# Designing a minibinder against a Ktedonobacteraceae polyketide cyclase

The target is a polyketide cyclase from Ktedonobacteraceae, possibly a single domain of a larger protein. The site is a largely hydrophobic surface of helix, strand and loop, with several arginines alongside. All structures and binding outcomes here come from computation, with nothing measured.

Target sequence: MPSLRLTADINGTRETIFDLLADLAHYDRWLPGSRVFGGMTQVSPVSPGVGTTYADGPMRGSITEFNPPERITFEQSMPLKALLLTGKLEVRVRYALEATGSDGQATHVMREVTFHLHGILGAAQPLVVSTIRRESGRLLEMIKRYVERGVI

Starting binder, 76 residues: DELENLKADFWIHIVELSMLQKKPNPSRAEKEKLVSDMKANWEAAKAYQKSVGKPVPLVPAAEALYILTAKYFGLN

Predicted structure:
Amino acid sequence: MPSLRLTADINGTRETIFDLLADLAHYDRWLPGSRVFGGMTQVSPVSPGVGTTYADGPMRGSITEFNPPERITFEQSMPLKALLLTGKLEVRVRYALEATGSDGQATHVMREVTFHLHGILGAAQPLVVSTIRRESGRLLEMIKRYVERGVI
Amino acid sequence: DELENLKADFWIHIVELSMLQKKPNPSRAEKEKLVSDMKANWEAAKAYQKSVGKPVPLVPAAEALYILTAKYFGLN
């Protein structure tokens, strides 16, 4: 399965960043919409944890790893039908947060996206990489911008 | 990277098509916008191919997506 890993160094604690990532119902506070992210909806009404579910347009997902403040993993999928061709995109997003700097005041964030495009559309899998790279870079930039906003 | 952005947009058009095909009553305006965006992606891929002076597989792929989607929506 292909995977993409991006990192960012953010001037904020792991706890601050983890809480941002875990607060699925309020992603709109830090993550503007894009052509591939319309906004988190149908978020489970319970506290975040393994098994918390959500939607983003046709994408359906859940938290599958929840180890605050250091690791959170999402697994999500959507069915696809383009003209007469069918497929399914499965995506795993794994965050790892490592404390850096004096007294853990900064964080090294790793975002790893693993994906698989099933069905006859699977021939388009190399094209999915370009979209994932662009969106993953955007997400890390938005996290950084939001978290560092409070450090004036 | 221009080529990476063209590839990303091509994939996004496939996803947008999938969503539009599932919609119960898509407007003609929505269909026309998607097809227009696909055409623009194909034209940009052709320009990129010309600028690098060698075949770019995205060009025929983007052409096919544009033509077949326009035909599928009756916008020939």
């Amino acid at each position: 399965m292909p995977s993409l890993r991006l990192t960012a160094d953010i001037n904020g604690t792991r706890e601050t960043i983890f809480d941002l990532l875990a607060d699925l119902a309020h992603y709109d506070r830090w993550l503007p919409g894009s052509r591939v992210f319309g906004g988190m909806t149908q978020v489970s009404p319970v506290s975040p944890g393994v098994g918390t579910t959500y939607a983003d347009g046709p994408m359906r997902g859940s938290i599958t790893e929840f180890n605050p403040p250091e690791r959170i993993t999402f697994e999500q999928s959507m069915p696809l039908k383009a003209l007469l061709l069918t497929g399914k995109l499965e995506v795993r997003v794994r965050y790892a947060l490592e404390a850096t700097g004096s007294d853990g005041q900064a964080t090294h964030v790793m975002r790893e996206v693993t994906f698989h495009l099933h069905g006859i559309l699977g021939a388009a899998q190399p094209l999915v990489v370009s979209t994932i790279r662009r969106e993953s870079g955007r997400l890390l930039e938005m996290i950084k911008r939001y978290v560092e906003r409070g450090v004036i | 990277d221009e080529l990476e952005n063209l590839k990303a947009d091509f994939w996004i058009h496939i996803v947008e098509l999938s969503m539009l095909q599932k919609k119960p009553n898509p407007s003609r305006a929505e269909k026309e916008k998607l097809v227009s965006d696909m055409k623009a992606n194909w034209e940009a891929a052709k320009a990129y191919q010309k600028s690098v002076g060698k075949p770019v597989p995205l060009v025929p792929a983007a052409e096919a997506l544009y033509i077949l989607t326009a035909k599928y929506f009756g916008l020939n």

The binder lays its first helix across the site, while its third helix reaches the target's Leu83. Each variant is compared with the template, meaning the best design so far. Substitutions are always in the binder, and the residues they contact belong to the target.

## The first helix and the loop beyond it

I12Q with T69L comes out far behind in the prediction. The binder's Ile12 rests against Arg35, Val36 and Thr131, whereas its Thr69 only grazes Leu83. Putting a polar amide in the isoleucine's place is a plausible cause, but the variant yields no reliable docked structure, and the two substitutions cannot be separated.

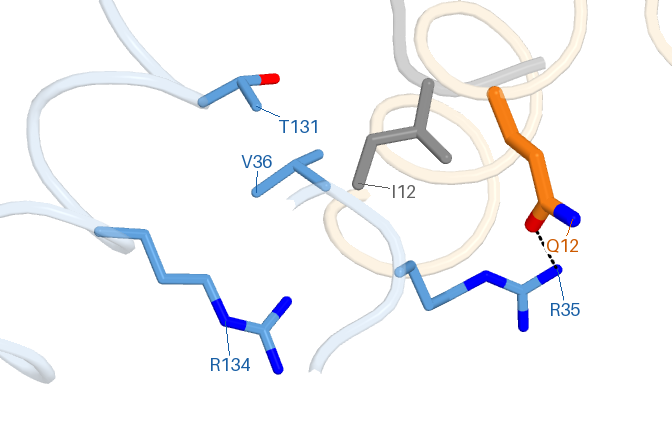
I12Q beside the target's Arg35, Val36, Thr131 and Arg134, with the old side chain gray, the new one orange and target residues blue. Dashes in these pictures mark polar contacts in a single prediction; the text follows the consensus of the predictions, so the two can differ.

S18T is predicted to weaken binding. Like serine, threonine lies against Leu80 and Lys81 and hydrogen-bonds to the Lys81 backbone, and it even adds a backbone-to-backbone bond. However, the binder's Ile12 loses Thr131 and its Gln21 loses Ala82, so the extra bulk may nudge the helix out of place.

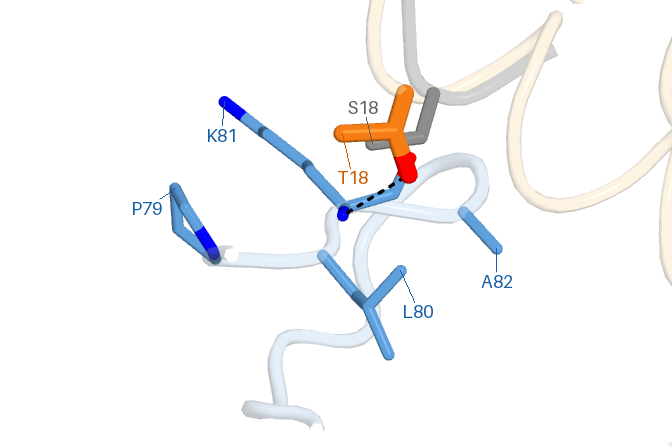
S18T with the target's Pro79, Leu80, Lys81 and Ala82.

Combining V15I and Q21N puts the design far behind in the prediction. Position 15 still touches Met78. The shorter Asn21 bonds to the backbone of Lys81 as well as Leu83, but gives up glutamine's packing on Ala82 and Leu83. The binder's Trp11 also loses Ala124 and Leu127, suggesting that one or both substitutions disturb how the helix sits.

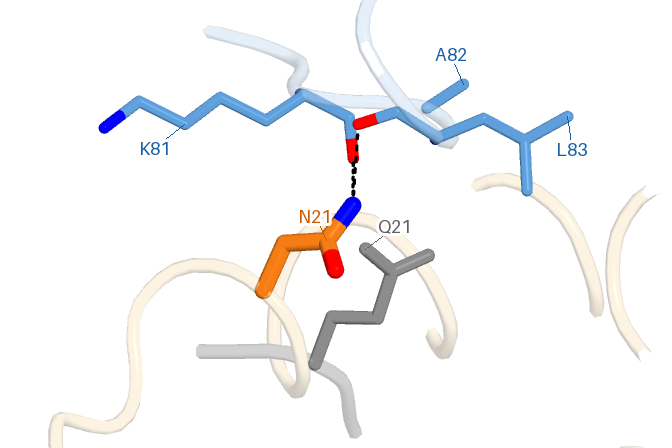
Q21N with the target's Lys81, Ala82 and Leu83.

P24K leaves predicted binding about the same. Neither proline nor lysine at this loop position makes a lasting contact with the target, and the starting design remains the template.

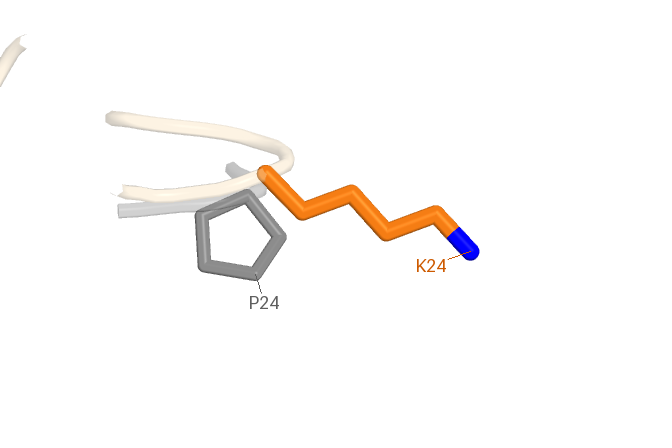
P24K, with no target residue near enough to draw.

I12G plus V15A is predicted to weaken binding greatly. The binder's Ile12 covers Arg35, Val36 and Thr131, and its Val15 covers Met78, but the variant cannot be placed with confidence. Trimming both removes hydrophobic surface, and glycine also tends to destabilize helices.

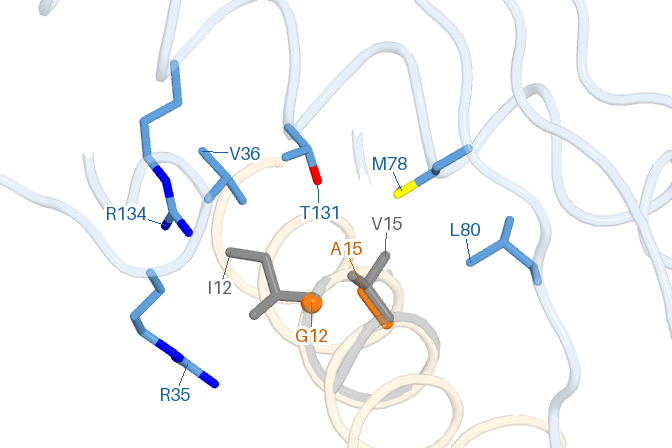
I12G and V15A laid onto the earlier design's pose, near the target's Arg35, Val36, Met78 and Thr131.

## The arginines and the Leu83 patch

H13D comes out ahead in the prediction and becomes the template. Histidine's hydrogen bond to Arg35 gives way to a salt bridge, and a full negative charge probably suits the arginine better. The binder's Asp9 lets go of Arg35 but keeps its bridge to Arg134.

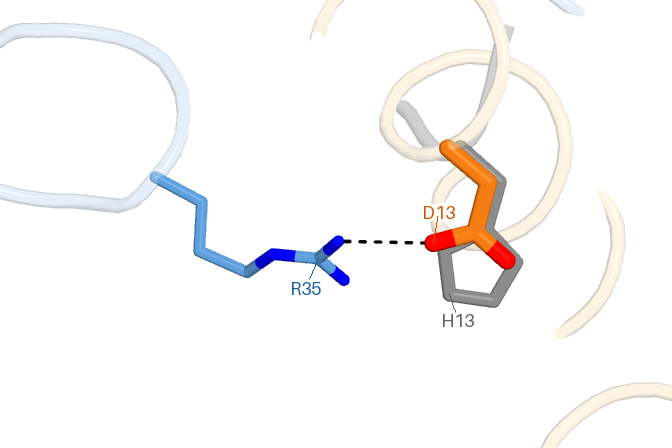
H13D with the target's Arg35.

With D9W, the design falls far behind in the prediction. Aspartate's salt bridge to Arg134 disappears, and tryptophan only brushes that residue. The binder's Ile12 loses Thr131 too. A large neutral ring seems a poor exchange for the charge pair.

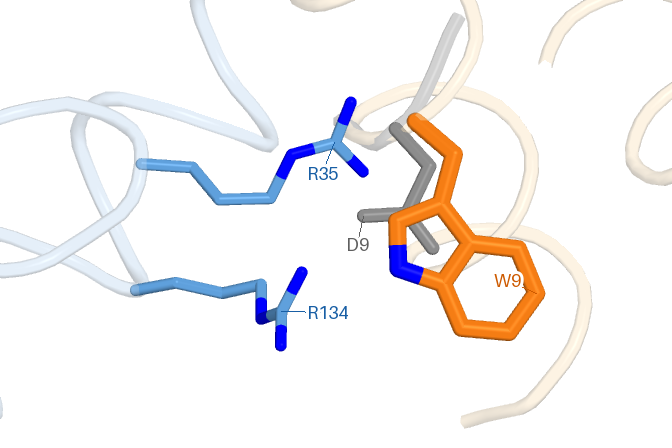
D9W with the target's Arg35 and Arg134.

L65F together with Y72E is predicted to strengthen binding, and both are carried forward. The binder's Leu65 has no consistent contact, whereas phenylalanine reaches Leu83. Meanwhile, Glu72 makes much less contact with Leu83 than tyrosine does. In effect, the aromatic cover for this leucine moves to another position, though the gain belongs to the pair.

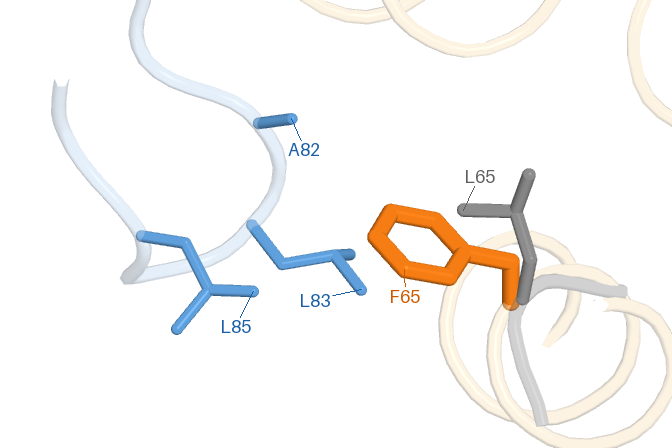
L65F with the target's Ala82, Leu83 and Leu85.

## The hydrophobic center and its rim

V15N with L17I is predicted to weaken binding sharply. Position 15 moves from Met78 to Pro58, and position 17 from Ala82 and Leu83 to Leu80. The whole binder shifts, with its Glu4 losing Arg133 and its Asn5 losing Arg134. Either a polar group facing methionine or the altered branching at 17 could be responsible.

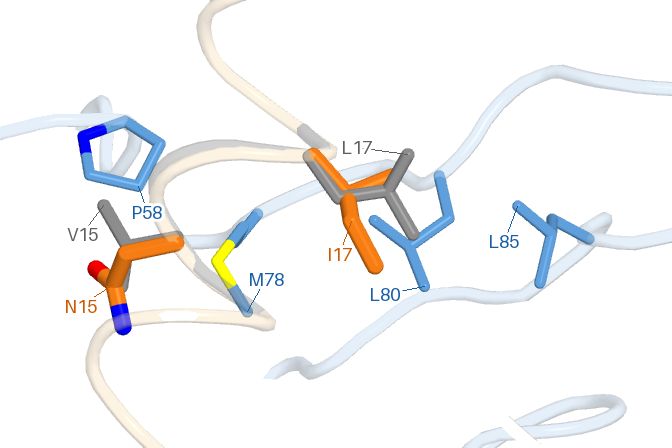
L17I and V15N near the target's Pro58, Met78, Leu80 and Leu85, with the old binder laid onto the new pose.

L58V makes little difference to the prediction and is not kept. Leucine and valine both merely skim Leu127, so there is little packing to lose.

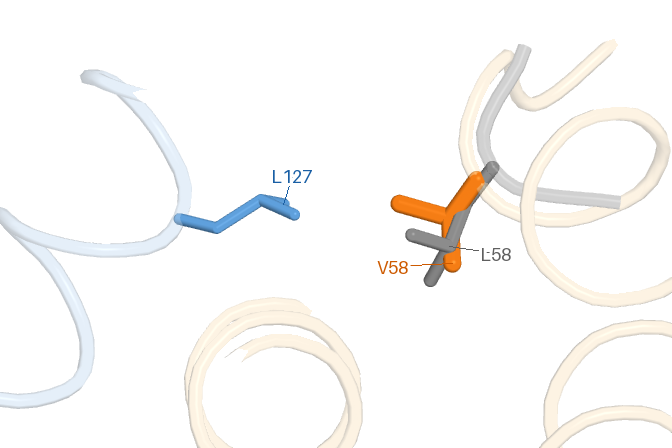
L58V with the target's Leu127.

The variant carrying W11Y and D37S lands far behind in the prediction. The binder's Trp11 nestles among Leu80, Leu117, Ala124, Leu127, Val128 and Thr131, and the smaller tyrosine misses Leu117 and Ala124. On the second helix, Ser37 cannot maintain the salt bridge that aspartate forms with Arg35. Both losses may matter.

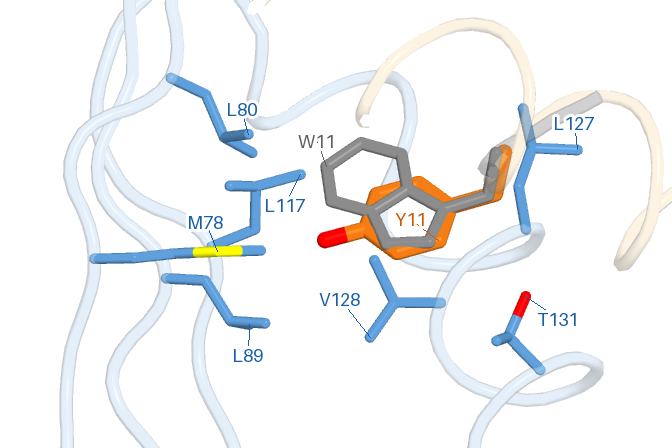
W11Y among the target's Leu80, Leu117, Leu127, Val128 and Thr131.

E16Q and M19N together come out about level in the prediction, so the template stays. Gln16 replaces a salt bridge to Arg35 with a hydrogen bond to its backbone, and Asn19 touches Pro58 as methionine does. The charge at 16 may be dispensable because the binder's Asp13 and Asp37 already pair with Arg35.

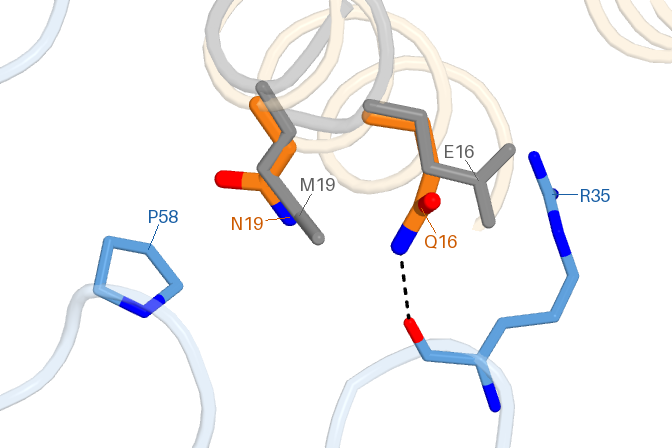
E16Q and M19N with the target's Arg35 and Pro58.

W11M alone is predicted to weaken binding. Methionine retains Leu127 and Val128 but loses Leu80, Leu117, Ala124 and Thr131. Being hydrophobic is apparently not enough, and the pocket seems to need tryptophan's broad ring to fill it.

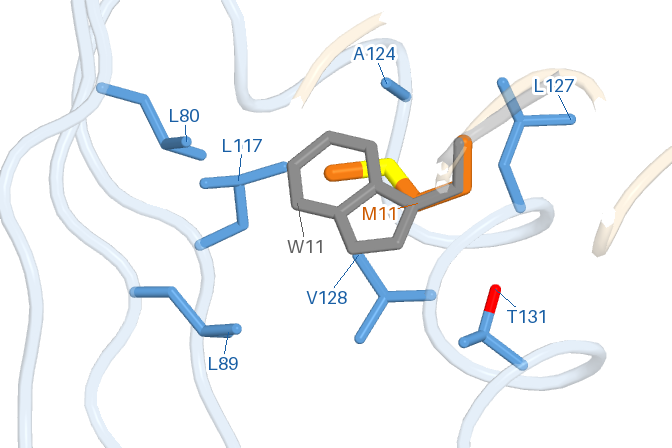
W11M among the target's Leu80, Leu117, Ala124, Leu127, Val128 and Thr131.

I12T also comes out behind in the prediction. Threonine stays against Arg35 and Val36 but no longer reaches Thr131. Together with the glutamine and glycine variants, this points to a need for a sizeable nonpolar side chain here.

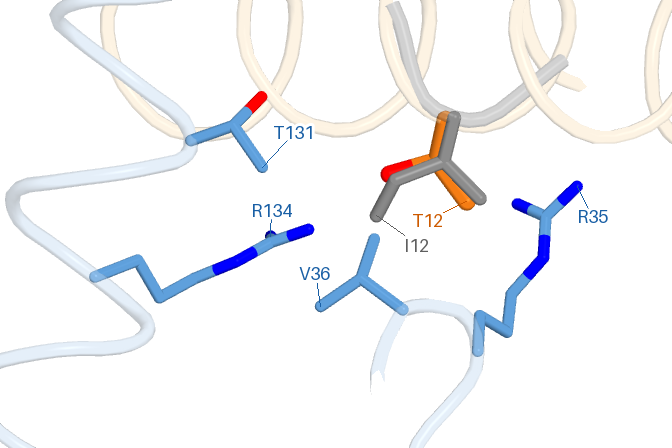
I12T with the target's Arg35, Val36, Thr131 and Arg134.

## The supporting helices and the interface edges

A45I is predicted to strengthen binding and joins the template. Neither residue at this second-helix position has a stable target contact. Elsewhere, the binder's Asn5 gains a backbone hydrogen bond with Arg134, its Ser18 packs against Lys81, and its Lys22 against Pro79. Better packing within the binder might steady the first helix, but the contacts do not establish the cause.

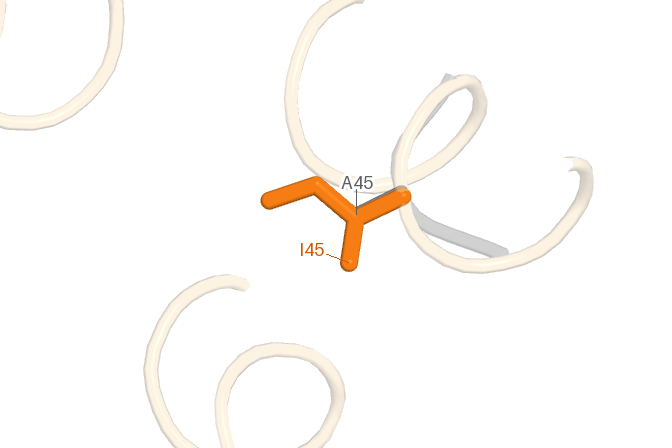
A45I, with no target residue close enough to show.

M19Q with L68M leaves the prediction essentially unchanged, and neither is adopted. Gln19 keeps the contact with Pro58, and Met68 keeps the one with Leu83. As in the asparagine variant, position 19 appears to tolerate a polar side chain.

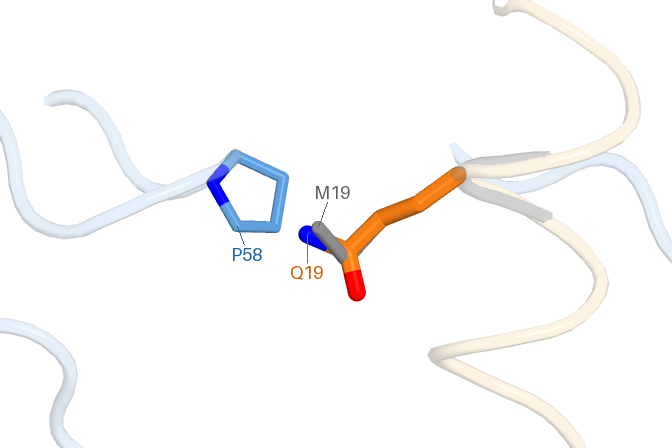
M19Q with the target's Pro58.

F65R drops the design far behind in the prediction. Phenylalanine presses against Leu83, while arginine scarcely meets Leu83 or Leu85, and the binder's Asp37 loses its bridge to Arg35. A charged group probably fits badly beside these leucines. This supports a hydrophobic residue at 65, without showing how much L65F contributes to the earlier gain.

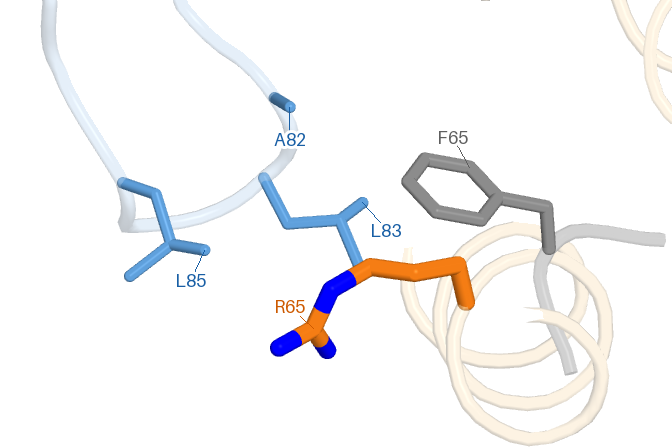
F65R with the target's Ala82, Leu83 and Leu85.

D9Q paired with L17V is predicted to weaken binding substantially. Gln9 trades the Arg134 salt bridge for a hydrogen bond to Arg35, and the shorter Val17 keeps Ala82 but loses Leu83. The result echoes earlier variants at both positions, though their shares here are unknown.

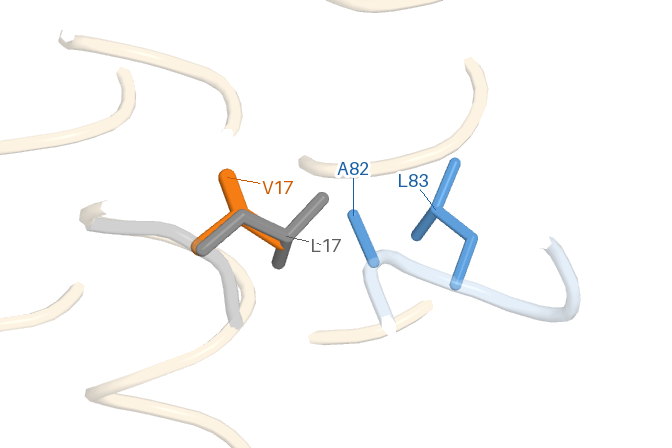
L17V with the target's Ala82 and Leu83.

S18Q with L58E comes out far behind in the prediction. Glutamine loses serine's hydrogen bond to the Lys81 backbone and lies against Pro58, Met78 and Leu80 instead. The binder's Leu58, which packs against Leu127 in this template, becomes a glutamate with no lasting contact. The binder shifts, and its Glu4 loses Arg133. Crowding at 18 would fit the threonine result, but the new charge at 58 may also contribute.

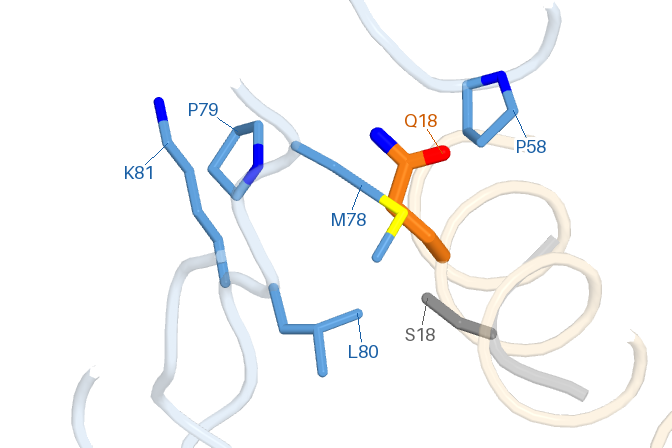
S18Q with the target's Pro58, Met78, Pro79, Leu80 and Lys81.

## What the site wants from a binder

The best design overall carries H13D, A45I, L65F and Y72E. It comes out far ahead of the start in the prediction, with a confidently modelled interface.

Final sequence: DELENLKADFWIDIVELSMLQKKPNPSRAEKEKLVSDMKANWEAIKAYQKSVGKPVPLVPAAEAFYILTAKEFGLN

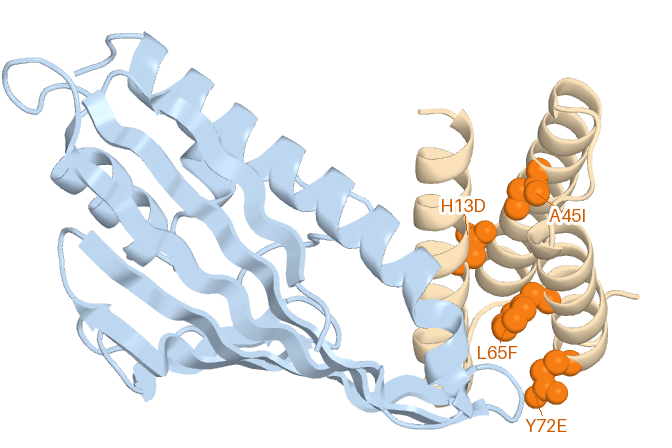
The final complex, with the target pale blue, the binder pale orange and the side chains that differ from the start as orange spheres.

The predictions favor a binder anchored by its first helix, with tryptophan at 11 filling the pocket between the target's Leu80 and Leu127, and isoleucine at 12 spanning its Val36 and Thr131. Position 18 does best with a small serine that bonds to the target's Lys81 backbone. The binder's Val15, Leu17 and Gln21 also look worth keeping, although they are tested only in paired substitutions.

Around that center, the predictions favor aspartates at binder positions 9 and 13, facing the target's Arg134 and Arg35. The target's Leu83 is well served by phenylalanine at 65, adopted alongside glutamate at 72, and isoleucine at 45 helps from outside the interface. Binder positions 16, 19, 24 and 68 accept the substitutions tried, and 58 accepts valine.

The changes to avoid, going by these predictions, are smaller or more polar side chains at 11 and 12, extra bulk at 18, loss of the negative charge at 9, and a positive charge at 65.